# Reshaping a minibinder for a bacterial 2'-5' RNA ligase family protein

The target is a bacterial protein of the 2'-5' RNA ligase family: MQYSQKYSLVGFLEHQPKGFEYNMSDWPLHMTFADVFAIDRNSTDIDEKMENVLRSQHAVLVKPKHQAKLGDTTVILVEKTDELVELHTMVVDLLEQNGAIFNTPAFTREGFLPHCTIQKSGMLQKDVVIDELALVDMFPNSDWRQRKILATFKLGG

The starting design is an 86-residue helical minibinder: SEEERIEAMRRFLFRLLKRGENEKAQAALDKFIAISPSLIKALVKYIFKNADSKEERKRFIDILGEHFAGSEVPGEAFGRAVEKFE

A model of the two together, with the target as the first chain:
């Protein structure tokens, strides 16, 4: 599997600007909609396609459930609503149609487990509306310590 | 015991890294953390304490870090462990 173009698609609980860089140990609070994947971003025009598809989608409600452990990481599980599953499936369908290869396919589709990892800045404590998804570079400038927001996509409603 | 299992896994992975068998180390690590997730922190701690030089320590950490750029949740655990022990 080729990892030179590694990305994830997430919804940050609070707006983060395009171009923002941060450390892998200090993510802003977020929920992942597409787990880490490889894609030829430029040759597929995936940014434009994602923007077009997401423009017609309503903002989604993220409802905290309870704290849990995912491996050695503490998270707040999120209620797995039909709206979240539909948005997740739509973005994964689009990515796969454009040749995306998921690093851990088990976390996708049937294995989708909505959660918000507890971060240095805090944790998901109340209902939050996500109205924007972000494409994150998992390996910007060949620096495994950093993450970078490459593009943002507004949800239409 | 869990502690004995983690120690055995850590020794095996560290030996692979010492021998330069980086891809084997990465693949074994993925299988091992599915069983014992606390291995990430134990391995990082061990590397910082037991690598023969600053250069060797950086090499091992970079090999793991490049691997964990392909994962979000294990990558976050790895990043926090590195931050803690460096």
């Amino acid at each position: 599997m080729q990892y030179s173009q590694k990305y994830s698609l997430v919804g940050f609980l609070e707006h983060q600007p395009k171009g923002f860089e941060y450390n892998m140990s200090d993510w802003p609070l977020h929920m992942t909609f597409a787990d880490v994947f490889a894609i030829d971003r430029n040759s597929t025009d995936i940014d434009e396609k994602m923007e077009n598809v997401l423009r017609s989608q309503h903002a989604v409600l993220v409802k905290p459930k309870h704290q849990a452990k995912l491996g050695d990481t503490t998270v707040i599980l999120v209620e797995k609503t039909d709206e979240l599953v539909e948005l997740h499936t739509m973005v994964v369908d689009l990515l796969e149609q454009n040749g995306a290869i998921f690093n851990t396919p088990a976390f996708t589709r049937e294995g989708f487990l909505p959660h918000c990892t507890i971060q240095k800045s805090g944790m998901l404590q109340k209902d939050v509306v996500i109205d924007e998804l972000a494409l994150v570079d998992m390996f910007p400038n060949s620096d495994w310590r950093q993450r970078k927001i490459l593009a943002t996509f507004k949800l239409g409603g | 015991s869990e502690e004995e299992r983690i120690e055995a896994m850590r020794r095996f992975l560290f030996r692979l890294l010492k021998r330069g068998e980086n891809e084997k180390a990465q693949a074994a690590l993925d299988k091992f953390i599915a069983i014992s997730p606390s291995l990430i922190k134990a391995l990082v701690k061990y590397i910082f304490k037991n690598a023969d030089s600053k250069e060797e320590r950086k090499r091992f950490i970079d090999i793991l870090g490049e691997h964990f750029a392909g994962s979000e949740v294990p990558g976050e655990a790895f990043g926090r462990a590195v931050e803690k022990f460096e």

The site on the target combines strand residues, including His30, Thr32 and Thr73, with several loops. The loops offer hydrophobic surfaces at Met24, Trp27, Phe139 and Trp144, and polar or charged groups at Ser25, Asp72, Gln119, Lys120 and Arg145. The binder meets them mainly with helices 4 and 5.

All structures and binding effects here are computed, and none has been measured. Each variant is built on the current lead, initially the starting design, and compared with it. Changes always refer to binder residues.

## 1. Phe68Gly

With Phe68Gly, the binder is predicted to hold more loosely than the current lead. Phe68, in helix 4, only grazes target Arg147, and glycine makes no lasting contact. Other contacts shift: binder Ala69 leaves target Phe139, and binder Lys41 replaces Pro37 against target Asp72. Trading a large ring for flexible glycine may unsettle the helix that positions the interface.

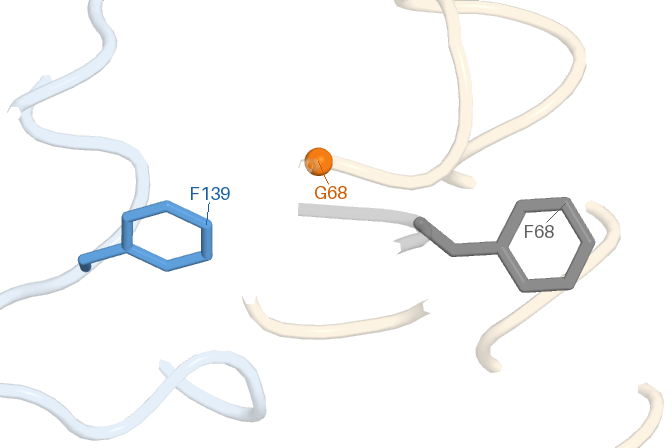
Phe68Gly with target Phe139, showing the old side chain in gray, the new one in orange and the target in blue. Each close-up shows one of several predicted models, with close polar atoms joined by dashes; the text follows the consensus of the predictions, so the two can differ.

## 2. Phe68Arg + Glu76Gln

Phe68Arg + Glu76Gln appears to impair binding in the model. Arg68 just brushes target Asn103 and Thr104. Gln76 keeps the glutamate's contacts with target Trp27 and Gln119 and adds a hydrogen bond to the Ser25 backbone. However, binder Ala69 again loses target Phe139. The cost cannot be assigned to either change alone.

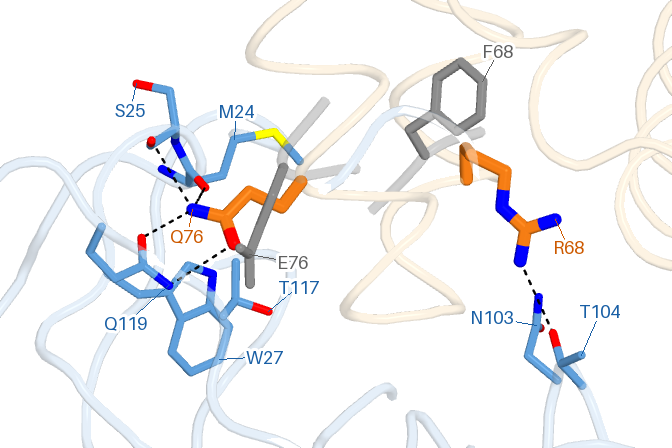
Phe68Arg + Glu76Gln with target Ser25, Trp27, Asn103, Thr104 and Gln119.

## 3. Arg80Ser

The computed result for Arg80Ser is much weaker binding. From helix 5, Arg80 lies against target Ser25 and hydrogen-bonds to Gln119 and the Ile118 backbone. Serine, apparently too short to reach those partners, keeps only a faint contact with Ser25. Binder Glu76 also moves its hydrogen bond from target Gln119 to Thr117.

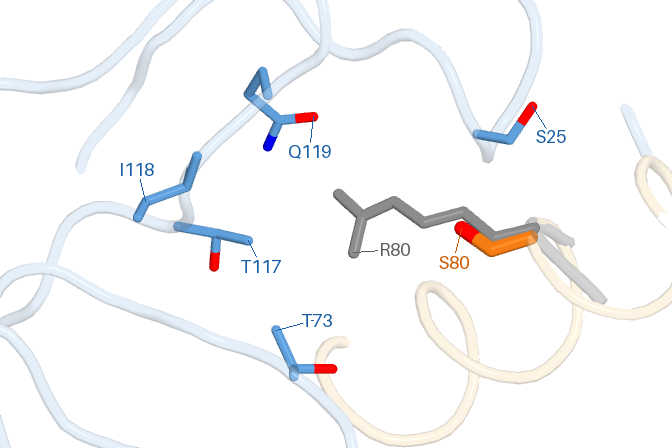
Arg80Ser with target Ser25, Thr117, Ile118 and Gln119.

## 4. Glu66Asp

Under Glu66Asp, predicted binding is worse. Both side chains rest against target Phe139 from helix 4, so the contacts do not explain the drop. Aspartate has the same charge but one less methylene, and may offer the ring less surface.

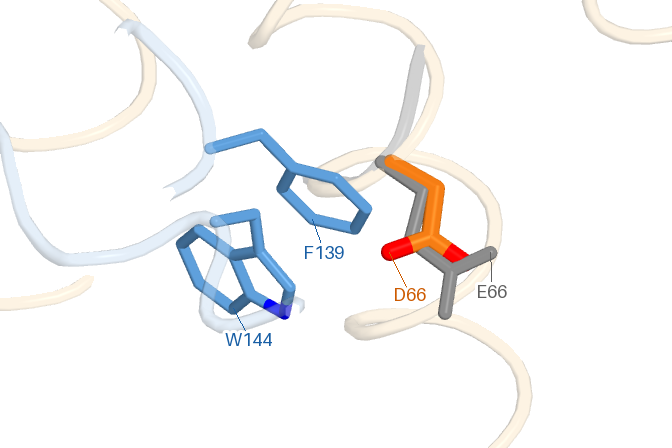
Glu66Asp with target Phe139 and Trp144.

## 5. Lys41Phe + Gly65Tyr

Lys41Phe + Gly65Tyr is expected to strongly disfavor complex formation. In the lead, Lys41 skims target Asp72 and Gly65 skims target Trp144. The variant yields no reliable bound arrangement, so its contacts are unknown. Tyrosine may crowd the tryptophan, though the change at position 41 could also contribute.

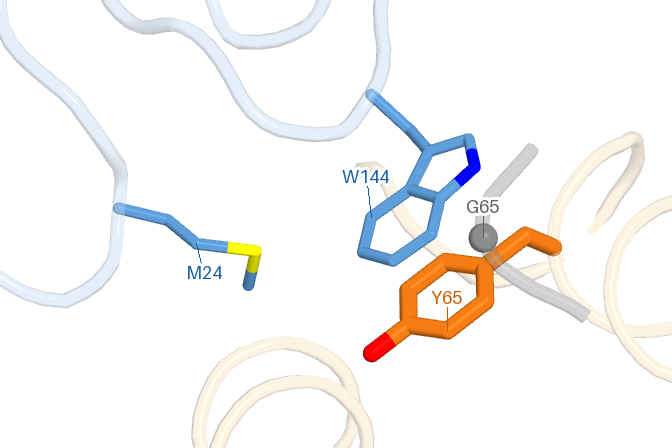
Gly65Tyr with target Met24 and Trp144.

## 6. Gly79Ala

Here's what Gly79Ala does to this binder: it sharply lowers predicted affinity. Gly79, in helix 5, lightly touches target Met24 and Ser25. Alanine presses against both, but binder Pro37, Ala69 and Glu72 lose their packing on target Asp72, Phe139 and Trp27, respectively. Even a methyl group may be enough to prop the helix away from the surface.

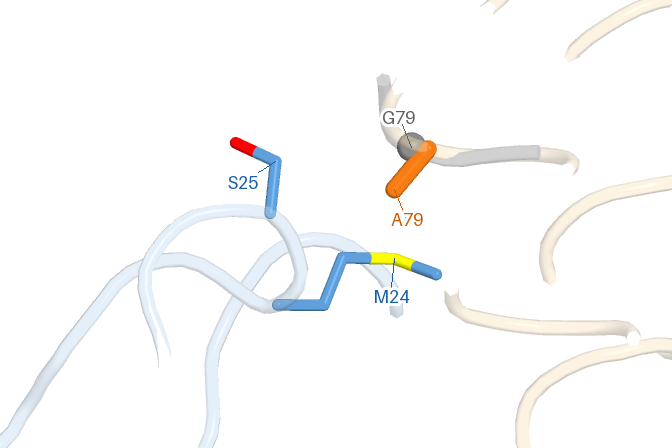
Gly79Ala with target Met24 and Ser25.

## 7. Arg80Asn

Arg80Asn leaves the modelled binder far looser than the current lead. Asparagine only grazes target Ser25, and the arginine's hydrogen bonds to target Ile118 and Gln119 disappear. Binder Glu76 loses its bond to Gln119 too. As with serine, polarity without reach seems insufficient.

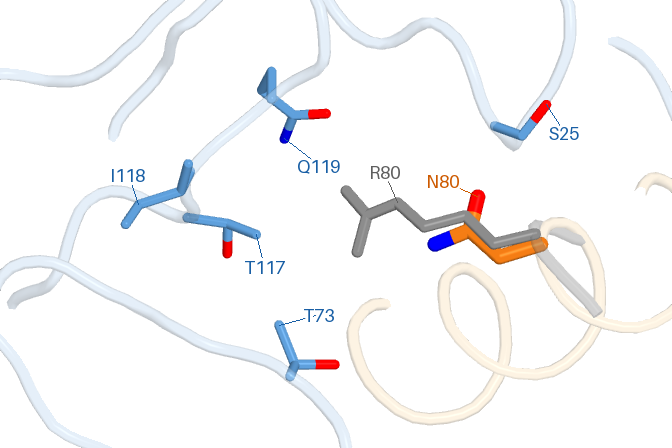
Arg80Asn with target Ser25, Ile118 and Gln119.

## 8. Phe68Ser + Arg80Met

Phe68Ser + Arg80Met appears to impair predicted binding severely. Ser68 loses the ring's faint contact with target Arg147. Met80 brushes target Ser25 and Thr117 through Gln119, but its side chain cannot donate hydrogen bonds as arginine does. Length alone may not suffice at position 80, although losing Phe68 clouds that inference.

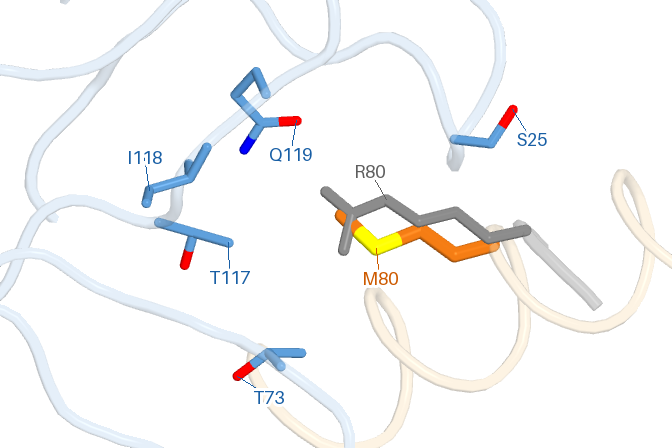
Arg80Met with target Ser25, Thr117, Ile118 and Gln119.

## 9. Ser38Lys

The computed result for Ser38Lys is tighter binding. Both residues make only glancing contact with target Asp72 from helix 3, so no distinct new bond explains the gain. A positive charge near that aspartate plausibly adds attraction. This variant becomes the current lead.

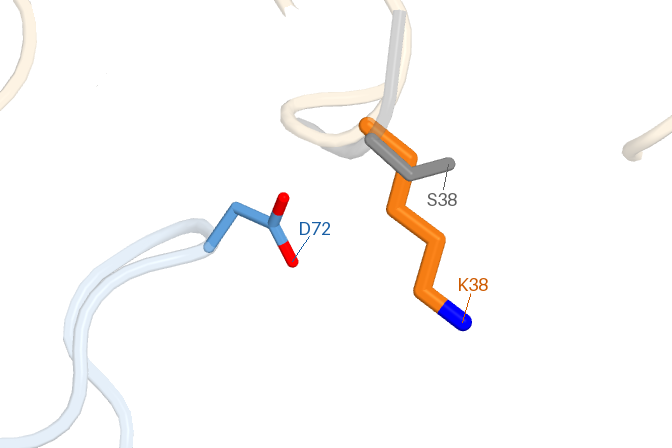
Ser38Lys with target Asp72.

## 10. Ser71Tyr + Ala77Glu

Under Ser71Tyr + Ala77Glu, predicted binding is better. Tyr71, in a binder loop, stays as loosely engaged as serine near target Val36, Asn103 and Met138. On helix 5, Ala77 scarcely reaches target Thr73, whereas Glu77 nestles against target Asp72 and Thr73, hydrogen-bonding to both backbones and the threonine side chain. A carboxylate suits such backbone amides and hydroxyls.

Binder Arg80 also turns from target Ser25 and Ile118 to bond with Thr73. The contacts point toward Glu77, but this pair cannot separate the contributions. Both changes join Lys38 in the current lead.

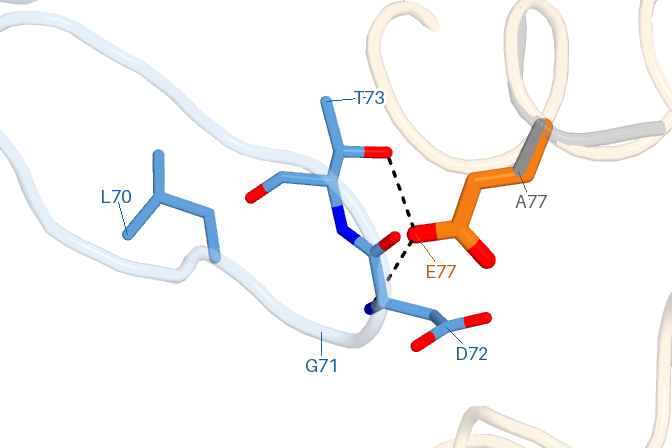
Ala77Glu with target Leu70, Gly71, Asp72 and Thr73.

## 11. Glu77Ser

Glu77Ser is predicted to strongly disfavor complex formation. Serine hardly reaches target Asp72 and Thr73, and the glutamate's hydrogen bonds vanish. Binder Arg80 returns to its earlier partners without making up the loss. This single change shows that the current lead depends on Glu77.

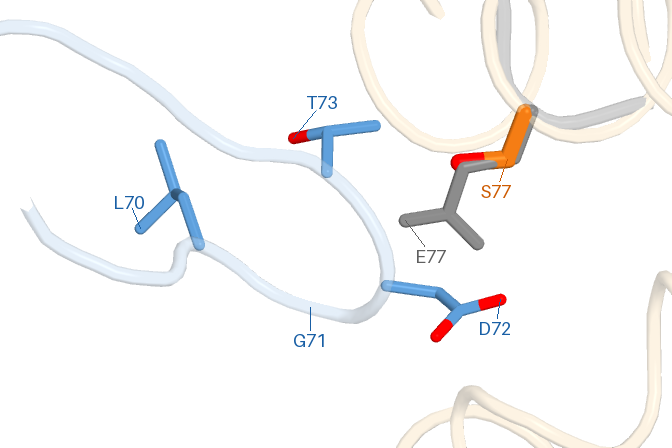
Glu77Ser with target Leu70, Gly71, Asp72 and Thr73.

## 12. Gly65Phe + Gly79Leu

Here's what Gly65Phe + Gly79Leu does: it greatly lowers computed affinity. In the lead, Gly65 sits by target Trp144, and Gly79 by target Met24 and Ser25. The variant cannot be placed on the target with confidence. Crowding is a reasonable guess, given the result with alanine at position 79.

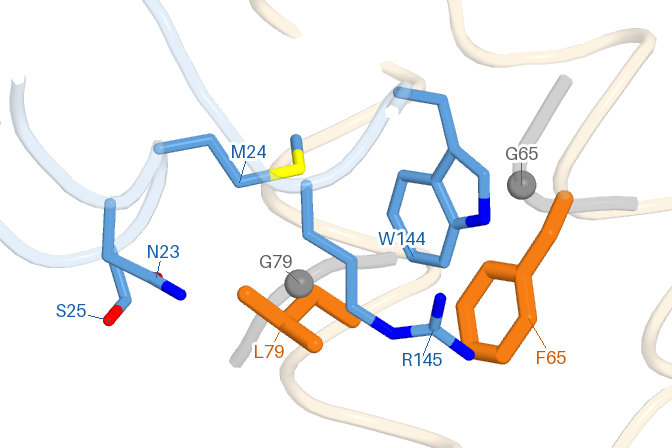
Gly65Phe + Gly79Leu with target Met24, Ser25, Trp144 and Arg145.

## 13. Gly65Met

With Gly65Met, the binder is predicted to hold far more loosely than the current lead. Where glycine merely skims target Trp144, methionine lies against it and against Met24 and Arg145. Binder Glu66 and Ala69 now meet the tryptophan, but Ile61 and Asp62 lose it, and Glu66 leaves target Phe139. The added bulk seems to displace helix 4 from a better fit.

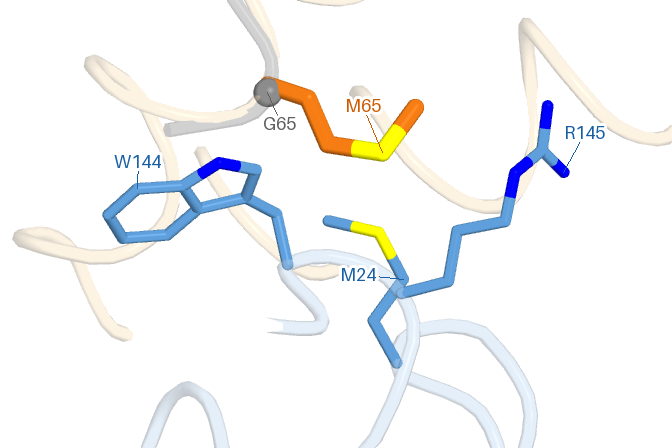
Gly65Met with target Met24, Trp144 and Arg145.

## 14. Tyr71Ile + Arg80Ser

Tyr71Ile + Arg80Ser appears to impair modelled binding greatly. Ile71, like tyrosine, only brushes target Val36 and Asn103. Ser80 gives up the hydrogen bond to target Thr73, and binder Glu76 again loses its bond to target Gln119. Arg80Ser is the likelier cause, since it is costly by itself in the starting design.

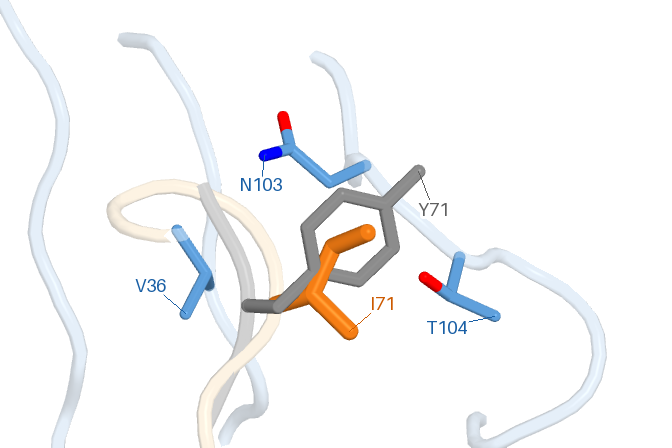
Tyr71Ile with target Val36, Asn103 and Thr104.

## 15. Glu66Gln

The computed result for Glu66Gln is essentially unaltered binding, and the lead keeps glutamate. Glutamine still rests on target Phe139, although a backbone hydrogen bond with target Lys6 drops out. Together with Glu66Asp, this suggests that length matters more than charge here.

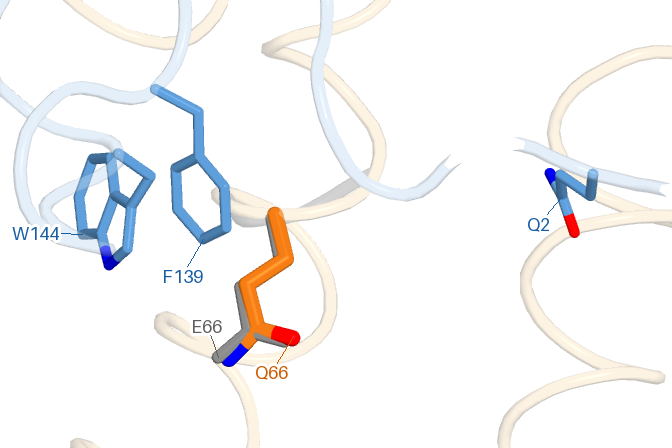
Glu66Gln with target Gln2, Phe139 and Trp144.

## 16. Tyr71Phe

Under Tyr71Phe, predicted binding is about the same. Both rings lightly touch target Val36, Asn103, Thr104 and Met138, so the hydroxyl seems dispensable. Tyrosine stays in the lead.

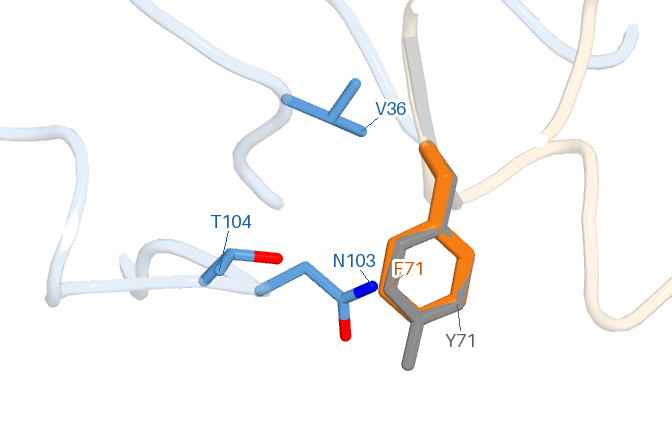
Tyr71Phe with target Val36, Asn103 and Thr104.

## The final design

The best design carries Ser38Lys + Ser71Tyr + Ala77Glu. It is predicted to bind far better than the start, and its interface is modelled with confidence.

Its sequence is: SEEERIEAMRRFLFRLLKRGENEKAQAALDKFIAISPKLIKALVKYIFKNADSKEERKRFIDILGEHFAGYEVPGEEFGRAVEKFE

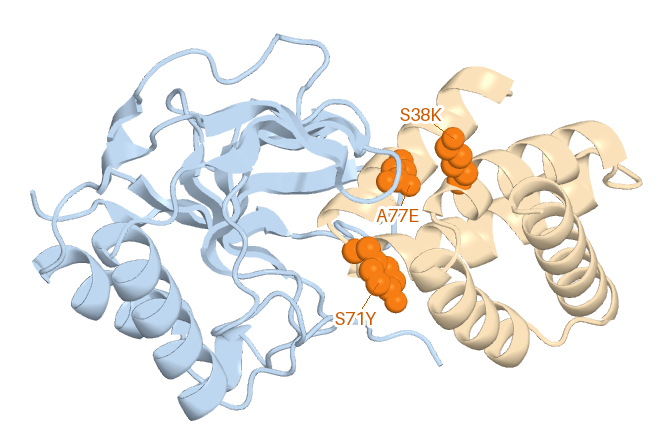
The final complex, with the target in pale blue, the binder in pale orange and the side chains that differ from the start as orange spheres.

## What this target wants from a binder

The predictions favor long polar side chains around target Asp72 and Thr73. On the binder, that means glutamate at 77 to accept hydrogen bonds, arginine at 80 to donate them, and lysine at 38, which rests against Asp72 in the final model. Position 66 prefers the length of glutamate or glutamine against target Phe139, while position 71 accepts tyrosine or phenylalanine.

Other modelled contacts are not tested individually. Binder Ile61, Phe78 and Val82 provide hydrophobic packing for target Trp144. Binder Glu72 hydrogen-bonds to target His30 and Thr32, and binder Glu76 to target Gln119. Binder Glu83 and Glu86 form salt bridges with target Lys120 and Arg145.

The predictions argue against shortening binder residues 66, 77 or 80, and for keeping Phe68 despite its slight contact. They also favor glycine at 65 and 79, where target Trp144, Met24 and Ser25 seem to leave no room for a side chain.